# A nanobody against a Bacillota HEPN domain protein

The target is a HEPN domain-containing protein from Bacillota, possibly a single domain of it. The site is an aromatic-rich surface of helices and loops, bordered by charged residues.

Target sequence: MPEQMDPIKAARLLERWISFYGMDDKDAWPREDYPFVKQSCEAMRLAIELLRGNKASADVDVKRAAAQLGKWPKVHSMDDPEYWESEDFPFVQNTLEAIRFAASFLREMQASRSS

Starting nanobody: DVQLVESGGGLVQAGGSLRLSCAASGFTLSSSIMYWGRQAPGKGREWVSGIGAGSDETAYASSVKGRFTISRDNAKNTLYLQMNNLKPEDTALYYCVKVDPSISLTVLTLYFTYYWGQGTQVTVSS

Computed backbone of the complex, before any changes:
């Protein structure tokens, strides 16, 4: 059976994504894309802290991070839609699941704080 | 212009080792996501390993984990794949790949543009 997403797994996948895709490196991304990438990286780092149970965040920051993660794009191959025929390419899909999980986690946390 | 030139392939007996090199030009390798891929005869392209942009974060296909090591030498603008304990099923054309991400906010899509080397043949005999 496939392993379900959980807060610890999601935090680990987000950390790997930030590191592997150079989300802190403006030279790894087109200049016009980097403001979005930078904002998303900041949202991911807050999500990592909250997923791990660290609680030092204002409600407005949680709401902003959840919104930013909810905007994270779907992945598409432009050059060859059958480019990789290996089941060993789950890294991208698992990370997309982690981002969606984190966005949902932050929304539930924000809703709980508002009540 | 992006150019990637692989070398170091050859014929090796099972259990042997090879080190592949990919000389990069036209871009700074240290700020790029780089992959090694392979294609065996009559099969699709298989992702083998990757190394992250601006970091040494690495990832490996399950079939090569523990046997292959990706690395780079930024001073030489060169990517490497150390292949140990080679098996006949590792026989393939191996190529390095530069991976460029970009985002369209209009259609909320992350794209990867790939730049390919020509490849170097690795043949592992029984």
């Amino acid at each position: 059976m496939p392993e379900q997403m959980d807060p610890i797994k999601a935090a680990r996948l987000l950390e790997r994504w930030i590191s592997f895709y150079g989300m802190d490196d403006k030279d790894a991304w087109p200049r016009e894309d980097y403001p979005f990438v930078k904002q998303s990286c900041e949202a991911m780092r807050l999500a990592i802290e909250l997923l791990r149970g660290n609680k030092a965040s204002a409600d407005v920051d949680v709401k902003r991070a959840a919104a930013q993660l909810g905007k994270w794009p779907k992945v598409h191959s432009m050059d060859d839609p059958e480019y990789w025929e290996s089941e060993d390419f789950p890294f991208v899909q698992n990370t997309l699941e982690a981002i969606r999980f984190a966005a949902s986690f932050l929304r539930e946390m924000q809703a709980s704080r508002s009540s | 212009d992006v150019q990637l030139v692989e070398s170091g392939g050859g014929l090796v007996q099972a259990g042997g080792s090879l080190r592949l090199s990919c000389a990069a030009s036209g871009f700074t390798l240290s700020s790029s996501i780089m992959y090694w891929g392979r294609q065996a005869p009559g099969k699709g392209r298989e992702w083998v390993s990757g190394i992250g942009a601006g970091s040494d974060e690495t990832a490996y296909a399950s079939s090569v984990k523990g046997r292959f090591t990706i690395s780079r030498d930024n001073a030489k603008n060169t990517l490497y794949l150390q292949m140990n304990n080679l098996k006949p099923e590792d026989t393939a054309l191996y190529y390095c790949v530069k991976v460029d991400p970009s985002i369209s906010l209009t259609v909320l899509t992350l794209y990867f543009t790939y730049y390919w080397g020509q490849g170097t043949q690795v043949t592992v005999s029984s």

Every structure and effect described here is predicted, and none rests on a binding measurement. Numbering runs sequentially along each chain rather than by an antibody scheme.

At the start, the nanobody's CDR1 and CDR2 loops gather around target Phe20. CDR3 covers target Trp29 and Phe36 and pairs with the backbone at Lys74 and His76, while the framework meets target Tyr83 to Phe89. Each candidate is made from the best design so far.

## CDR2 and the middle of CDR3

With A53E in CDR2 and S102T in CDR3, the predicted effect is strongly negative. Binder Ala53 makes a backbone hydrogen bond with target Phe20, while Ser102 only brushes target Trp29, Pro30 and Asp33. The candidate has no reliable placement on the target, perhaps because glutamate is too long and charged for so close an approach.

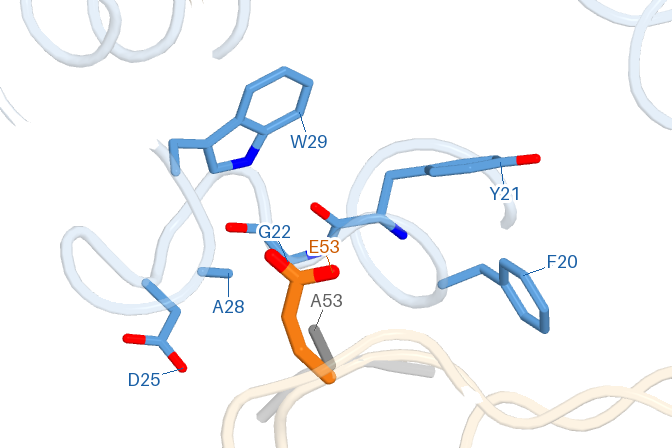
A53E overlaid on the earlier pose near target Phe20, Tyr21 and Asp25, with the old side chain gray, the new one orange and target residues blue. Each close-up shows one of several predicted models, with close polar atoms joined by dashes; a bond that most other predictions lack is treated as absent in the text.

G50I in CDR2 with L110Y in CDR3 comes out far behind in the prediction, without a trustworthy complex. Binder Gly50 grazes target Phe20, and Leu110 nestles among target Trp17, Trp29, Pro73 and Val75. Added bulk could crowd either spot.

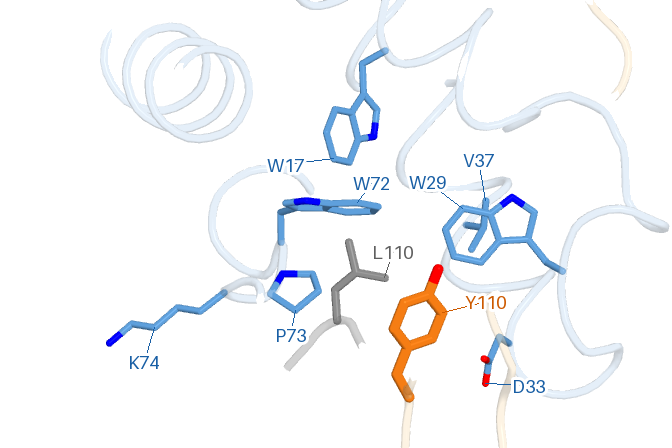
L110Y overlaid on the earlier pose, among target Trp17, Trp29 and Pro73.

A53F and the CDR3 mutation L105Y have a large negative predicted effect. Binder Leu105 rests on target Phe36, but the new complex is too uncertain to show what tyrosine does there. Both a charged and an aromatic replacement for Ala53 now accompany a lost pose, suggesting limited room.

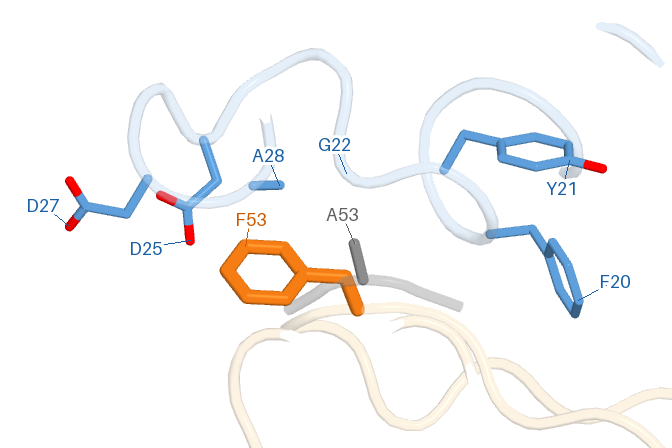
A53F beside target Phe20, Tyr21 and Gly22.

The candidate with L105F and V107T, both in CDR3, comes out ahead in the prediction. Binder Phe105 keeps leucine's contact with target Phe36 and also reaches Asp33, plausibly because a ring offers a broader packing face. Binder residue 107 makes no consistent contact before or after, and Ala61 leaves target Asp88. The contacts point to Phe105, though the mutations are not tested separately. Both are carried forward.

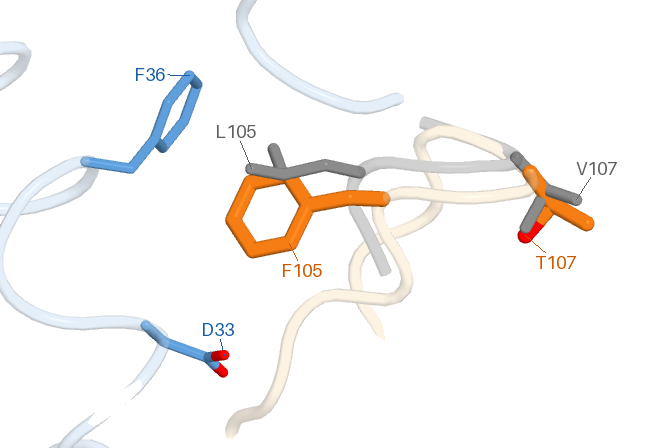
L105F and V107T, with target Asp33 and Phe36.

Combining G52P in CDR2 with F105N puts the candidate far behind, with no dependable predicted pose. Binder Gly52 lightly touches target Phe20, and proline may restrict a backbone that needs glycine's freedom. Asparagine also removes the ring lying against target Phe36.

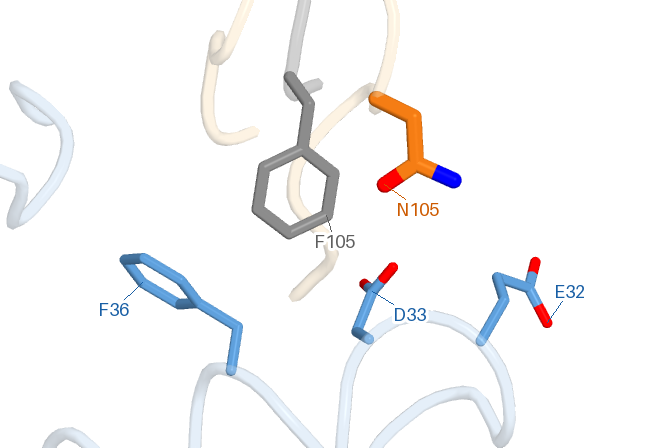
F105N overlaid on the earlier pose, near target Glu32, Asp33 and Phe36.

## The two ends of CDR3

For Y111R with F112T, the predicted effect is strongly negative. Binder Tyr111 leans on target His76, while Phe112 lies against target Tyr21 and Val75 and has a backbone hydrogen bond to Ser77. Trading both rings for polar side chains probably sacrifices much of that packing, and no convincing complex emerges.

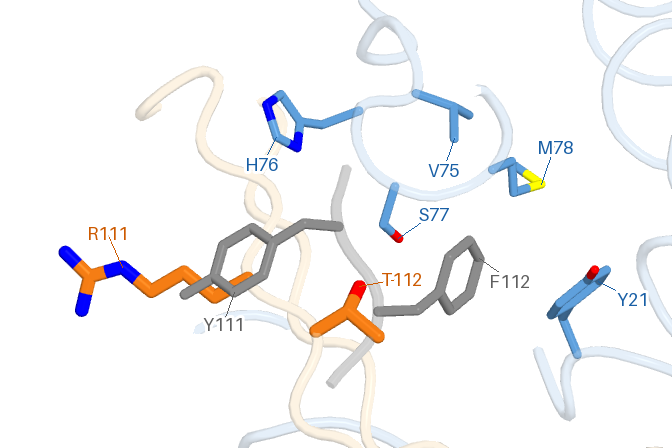
Y111R and F112T overlaid on the earlier pose, with target Tyr21, Val75 and His76.

P101R with F112L comes out far behind in the prediction. Binder Pro101 contacts target Trp29; arginine adds packing against Tyr21 and Ala28 and hydrogen bonds to their backbones. Binder Leu112 keeps target Val75 but loses Tyr21 and Ser77, and binder Ile103 trades packing against target Pro73 for Asp33. These losses, or the cost of partly burying a charge, may outweigh the gains.

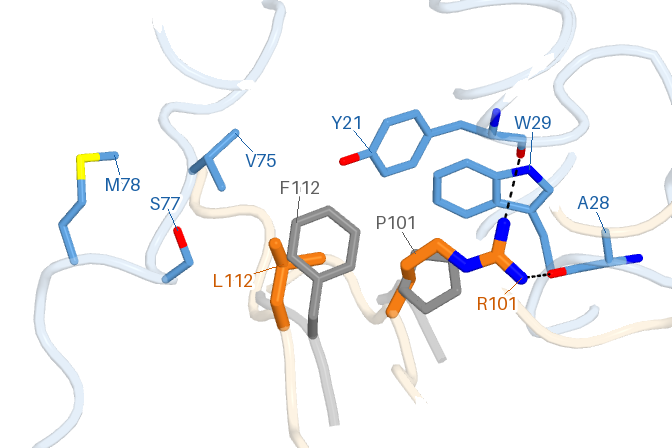
P101R and F112L, with target Tyr21, Ala28, Trp29 and Val75.

Pairing the reversion F105L with F112T has a negative predicted effect. Binder Leu105 gives up target Asp33, Thr112 merely skims target Ser77, and the neighbouring CDR3 contacts rearrange along the target loop. Reduced packing is a likely cost. Because a pose survives here with Thr112, Y111R may have contributed to its earlier loss.

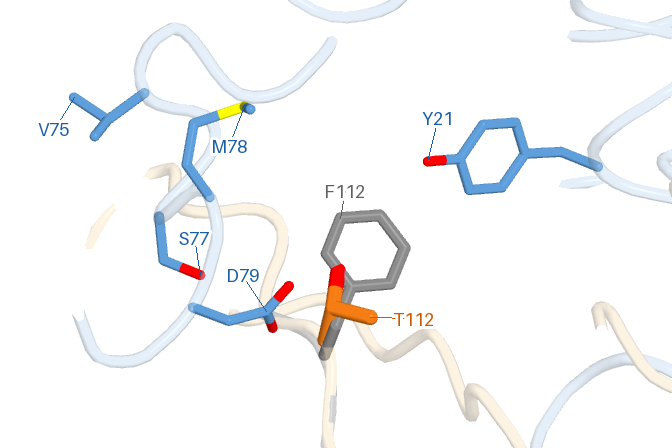
F112T near target Tyr21, Val75 and Ser77.

## CDR1 and the contacts around the target's tryptophans

I33P in CDR1 with L110F falls far behind in the prediction and cannot be placed reliably. Binder Ile33 sits against target Phe20 and Tyr21, and proline could both reduce that contact and distort the backbone. Phenylalanine keeps binder position 110 hydrophobic, but may be the wrong shape for the space beside target Trp17 and Trp29.

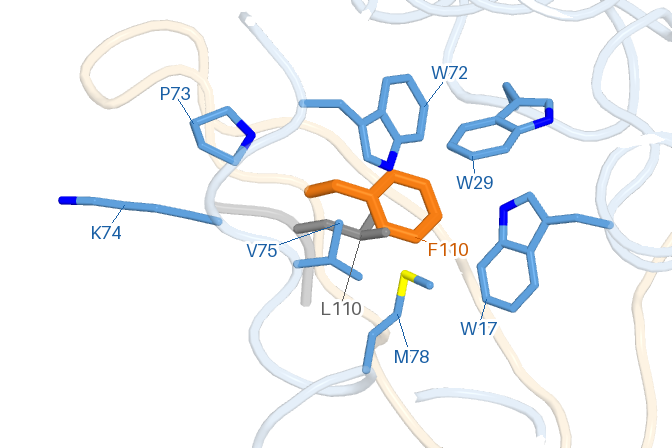
L110F among target Trp17, Trp29, Pro73 and Val75.

With S31N in CDR1 and L110M, the predicted effect is again strongly negative, and the pose is unresolved. Binder Ser31 hydrogen-bonds to target Asp25 and touches Asp27, an arrangement asparagine may not reproduce. Methionine is a mild substitute for leucine, so position 110 may need a branched shape, although each replacement there comes with another mutation.

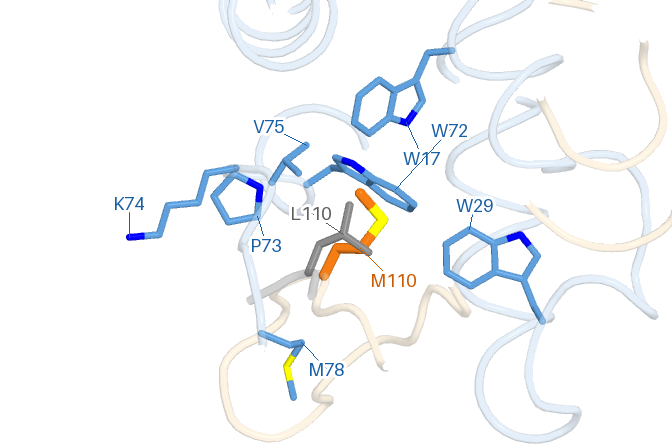
L110M with target Trp17, Trp29, Val75 and Met78.

T58D in CDR2 and T109A in CDR3 leave the candidate far behind, lacking a credible predicted complex. Binder Thr58 has a backbone hydrogen bond with target Arg16, and Thr109 rests against target His76. Alanine would trim that packing, but the old contacts do not readily explain so large a loss.

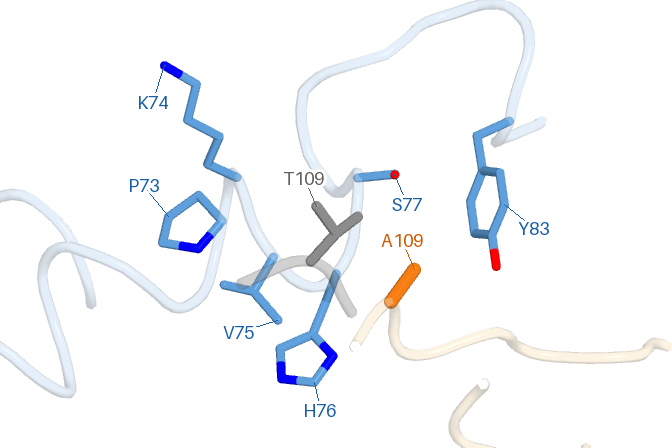
T109A overlaid on the earlier pose, beside target Lys74, Val75 and His76.

The CDR3 pair S102Q and L108D comes out behind in the prediction. Binder Gln102 stays marginal to the interface. Binder Asp108 keeps the backbone bond with target Lys74 but loses leucine's contact with Pro73, whose nonpolar ring presumably suits a carboxylate poorly. Framework Trp47 also parts from target Asp88.

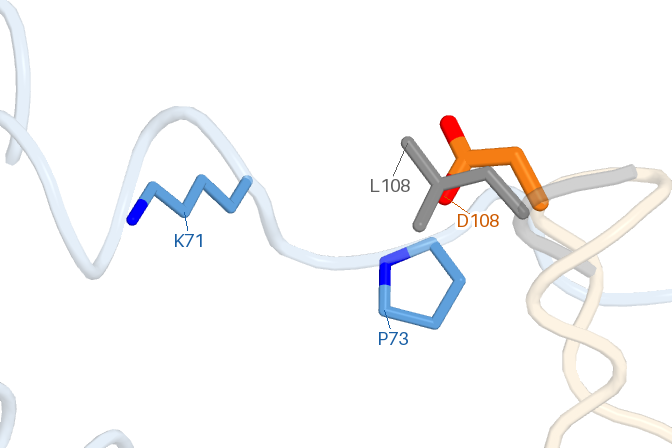
L108D beside target Lys71 and Pro73.

S30R in CDR1 with S102Y leaves the prediction essentially unchanged. Binder residue 30 makes no lasting contact in either form, while Tyr102 settles against target Pro30. Binder Val97 and Thr109 pick up target Trp84 and Lys74, respectively. The added contacts bring no evident net benefit, and neither mutation is kept.

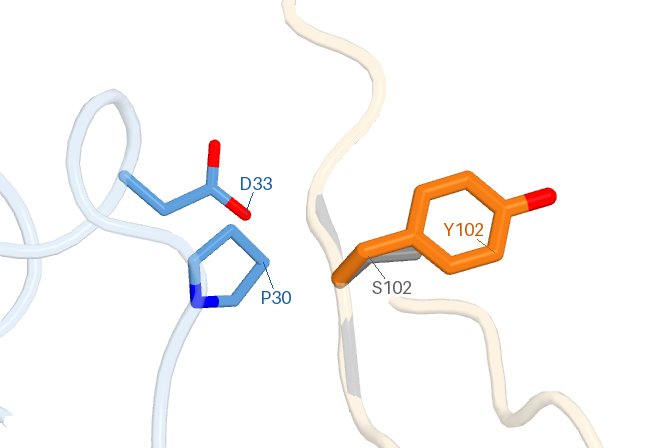
S102Y with target Pro30 and Asp33.

For S31E with Y114R in CDR3, the predicted effect is large and negative. Binder Glu31 loses serine's bond to target Asp25 and brings a negative charge close to Asp27. Binder Arg114 lies against target Tyr83 instead of Trp84, which also loses its contact with framework Trp116, and the bond from binder Thr58 to target Arg16 disappears. Repulsion and poorer aromatic packing probably both contribute.

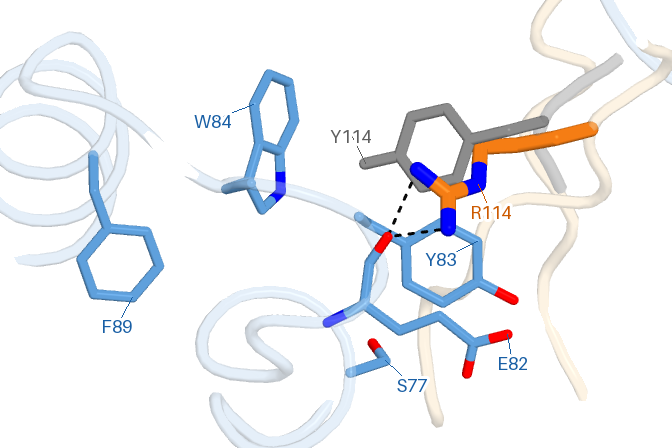
Y114R near target Tyr83, Trp84 and Phe89.

## The start of CDR2

G52R with L108F comes out far behind in the prediction, with no well-defined pose. Arginine may not fit where binder Gly52 approaches target Phe20, and phenylalanine may sit awkwardly where Leu108 meets target Pro73. As with the earlier proline, the result fits a need for glycine at 52 without proving it.

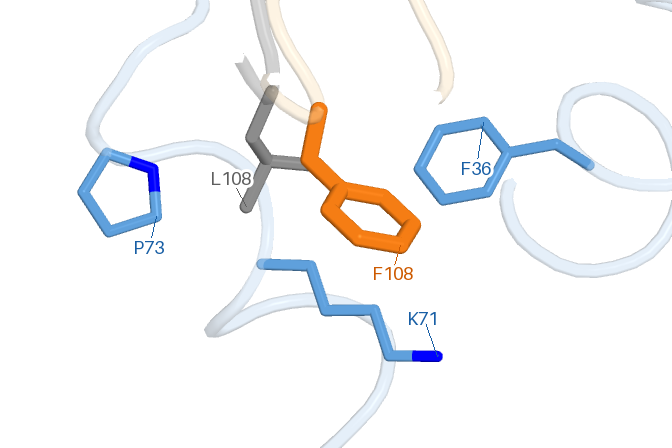
L108F near target Phe36, Lys71 and Pro73.

G50E and I51L together have a strongly negative predicted effect. Both original residues only graze target Phe20, yet the nanobody now docks differently. Binder Glu50 forms a salt bridge with target Arg12, touches Ile8 and approaches the like-charged Asp6, while binder Leu51 has no stable contact. The original arrangement may simply lack room for a large side chain at 50.

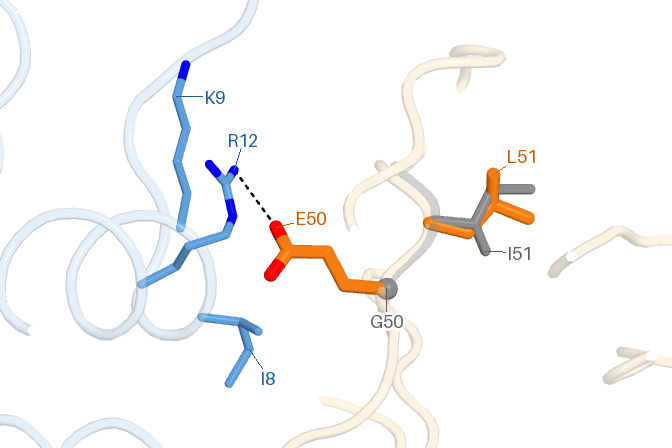
G50E and I51L with target Ile8, Lys9 and Arg12, the old binder overlaid on the new pose.

## CDR3 beside target Tyr21 and Met78

F105L with F112L lands far behind in the prediction. Binder Leu105 retains only target Phe36, and Leu108 loses target Pro73. Binder Leu112 gains a backbone bond with target Met78 but gives up Tyr21, Val75 and Ser77. The otherwise identical Thr112 candidate falls less far, so hydrophobicity alone does not seem to govern this position.

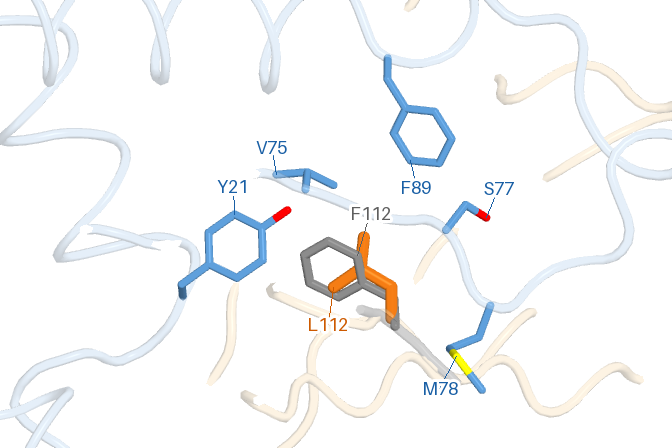
F112L with target Tyr21, Val75 and Met78.

With P101L and F112P, the predicted effect is positive. Binder Leu101 keeps target Trp29 and extends to Tyr21 and Met78, while binder Pro112 lies against target Ser77, Met78 and Tyr83. Leucine seems to take over covering Tyr21 without the charge arginine brought, and proline may shape CDR3 to follow the target loop, though neither mutation is isolated. Framework Gly44 and Ser62 gain hydrogen bonds to target Glu85 and Asp88. Binder Leu108 shifts its packing from target Pro73 to Lys74, while Phe105 and Thr109 release target Asp33 and His76. Both mutations are kept.

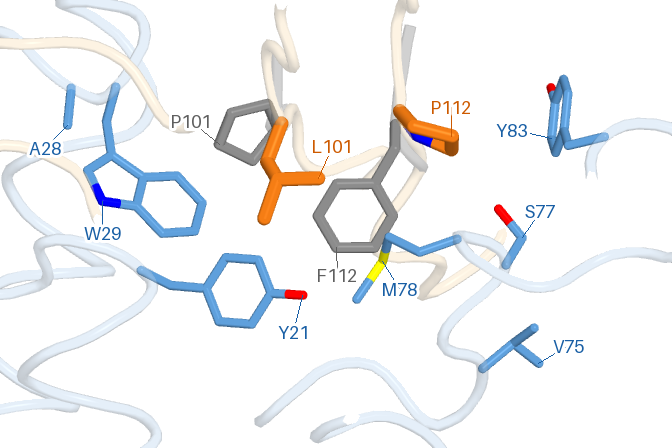
P101L and F112P, with target Tyr21, Trp29, Met78 and Tyr83.

## The whole interface

The best design overall carries P101L, L105F, V107T and F112P. It comes out far ahead of the starting nanobody in the prediction, with a confidently modelled interface.

Final sequence: DVQLVESGGGLVQAGGSLRLSCAASGFTLSSSIMYWGRQAPGKGREWVSGIGAGSDETAYASSVKGRFTISRDNAKNTLYLQMNNLKPEDTALYYCVKVDLSISFTTLTLYPTYYWGQGTQVTVSS

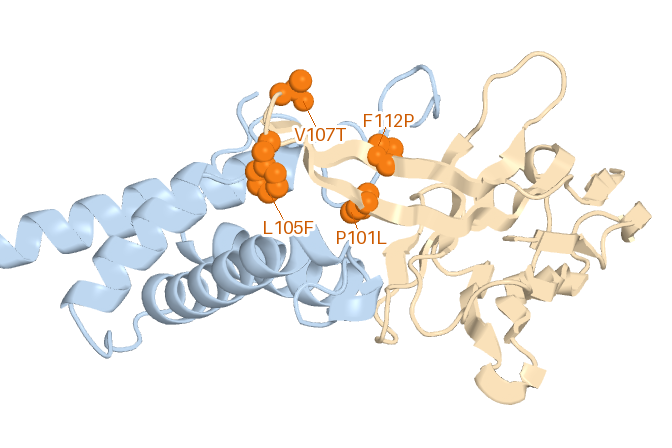
The final complex, with the target pale blue, the binder pale orange and the mutated side chains as orange spheres.

The predictions favor a hydrophobic CDR3 with closely fitting shapes. Binder Leu110 sits beside target Trp17 and Trp29, Ile103 and Phe105 cover target Phe36, and Leu108 and Leu110 pair with the target's backbone between Lys74 and Ser77. Binder Leu101 and Pro112 are favored as a combination around target Tyr21 and Met78. The binder's aromatic Tyr35, Trp47, Tyr114 and Trp116 surround target Trp84, while Ile33 covers target Phe20 and Glu57 forms a salt bridge with target Arg16.

They also favor keeping binder positions 50, 52 and 53 small. They argue against replacing Leu110, placing an acid at 31 beside target Asp27, or introducing charge at binder positions 101, 108, 111 and 114. Because the mutations come in pairs, these preferences are inferences, best supported where several different replacements point the same way.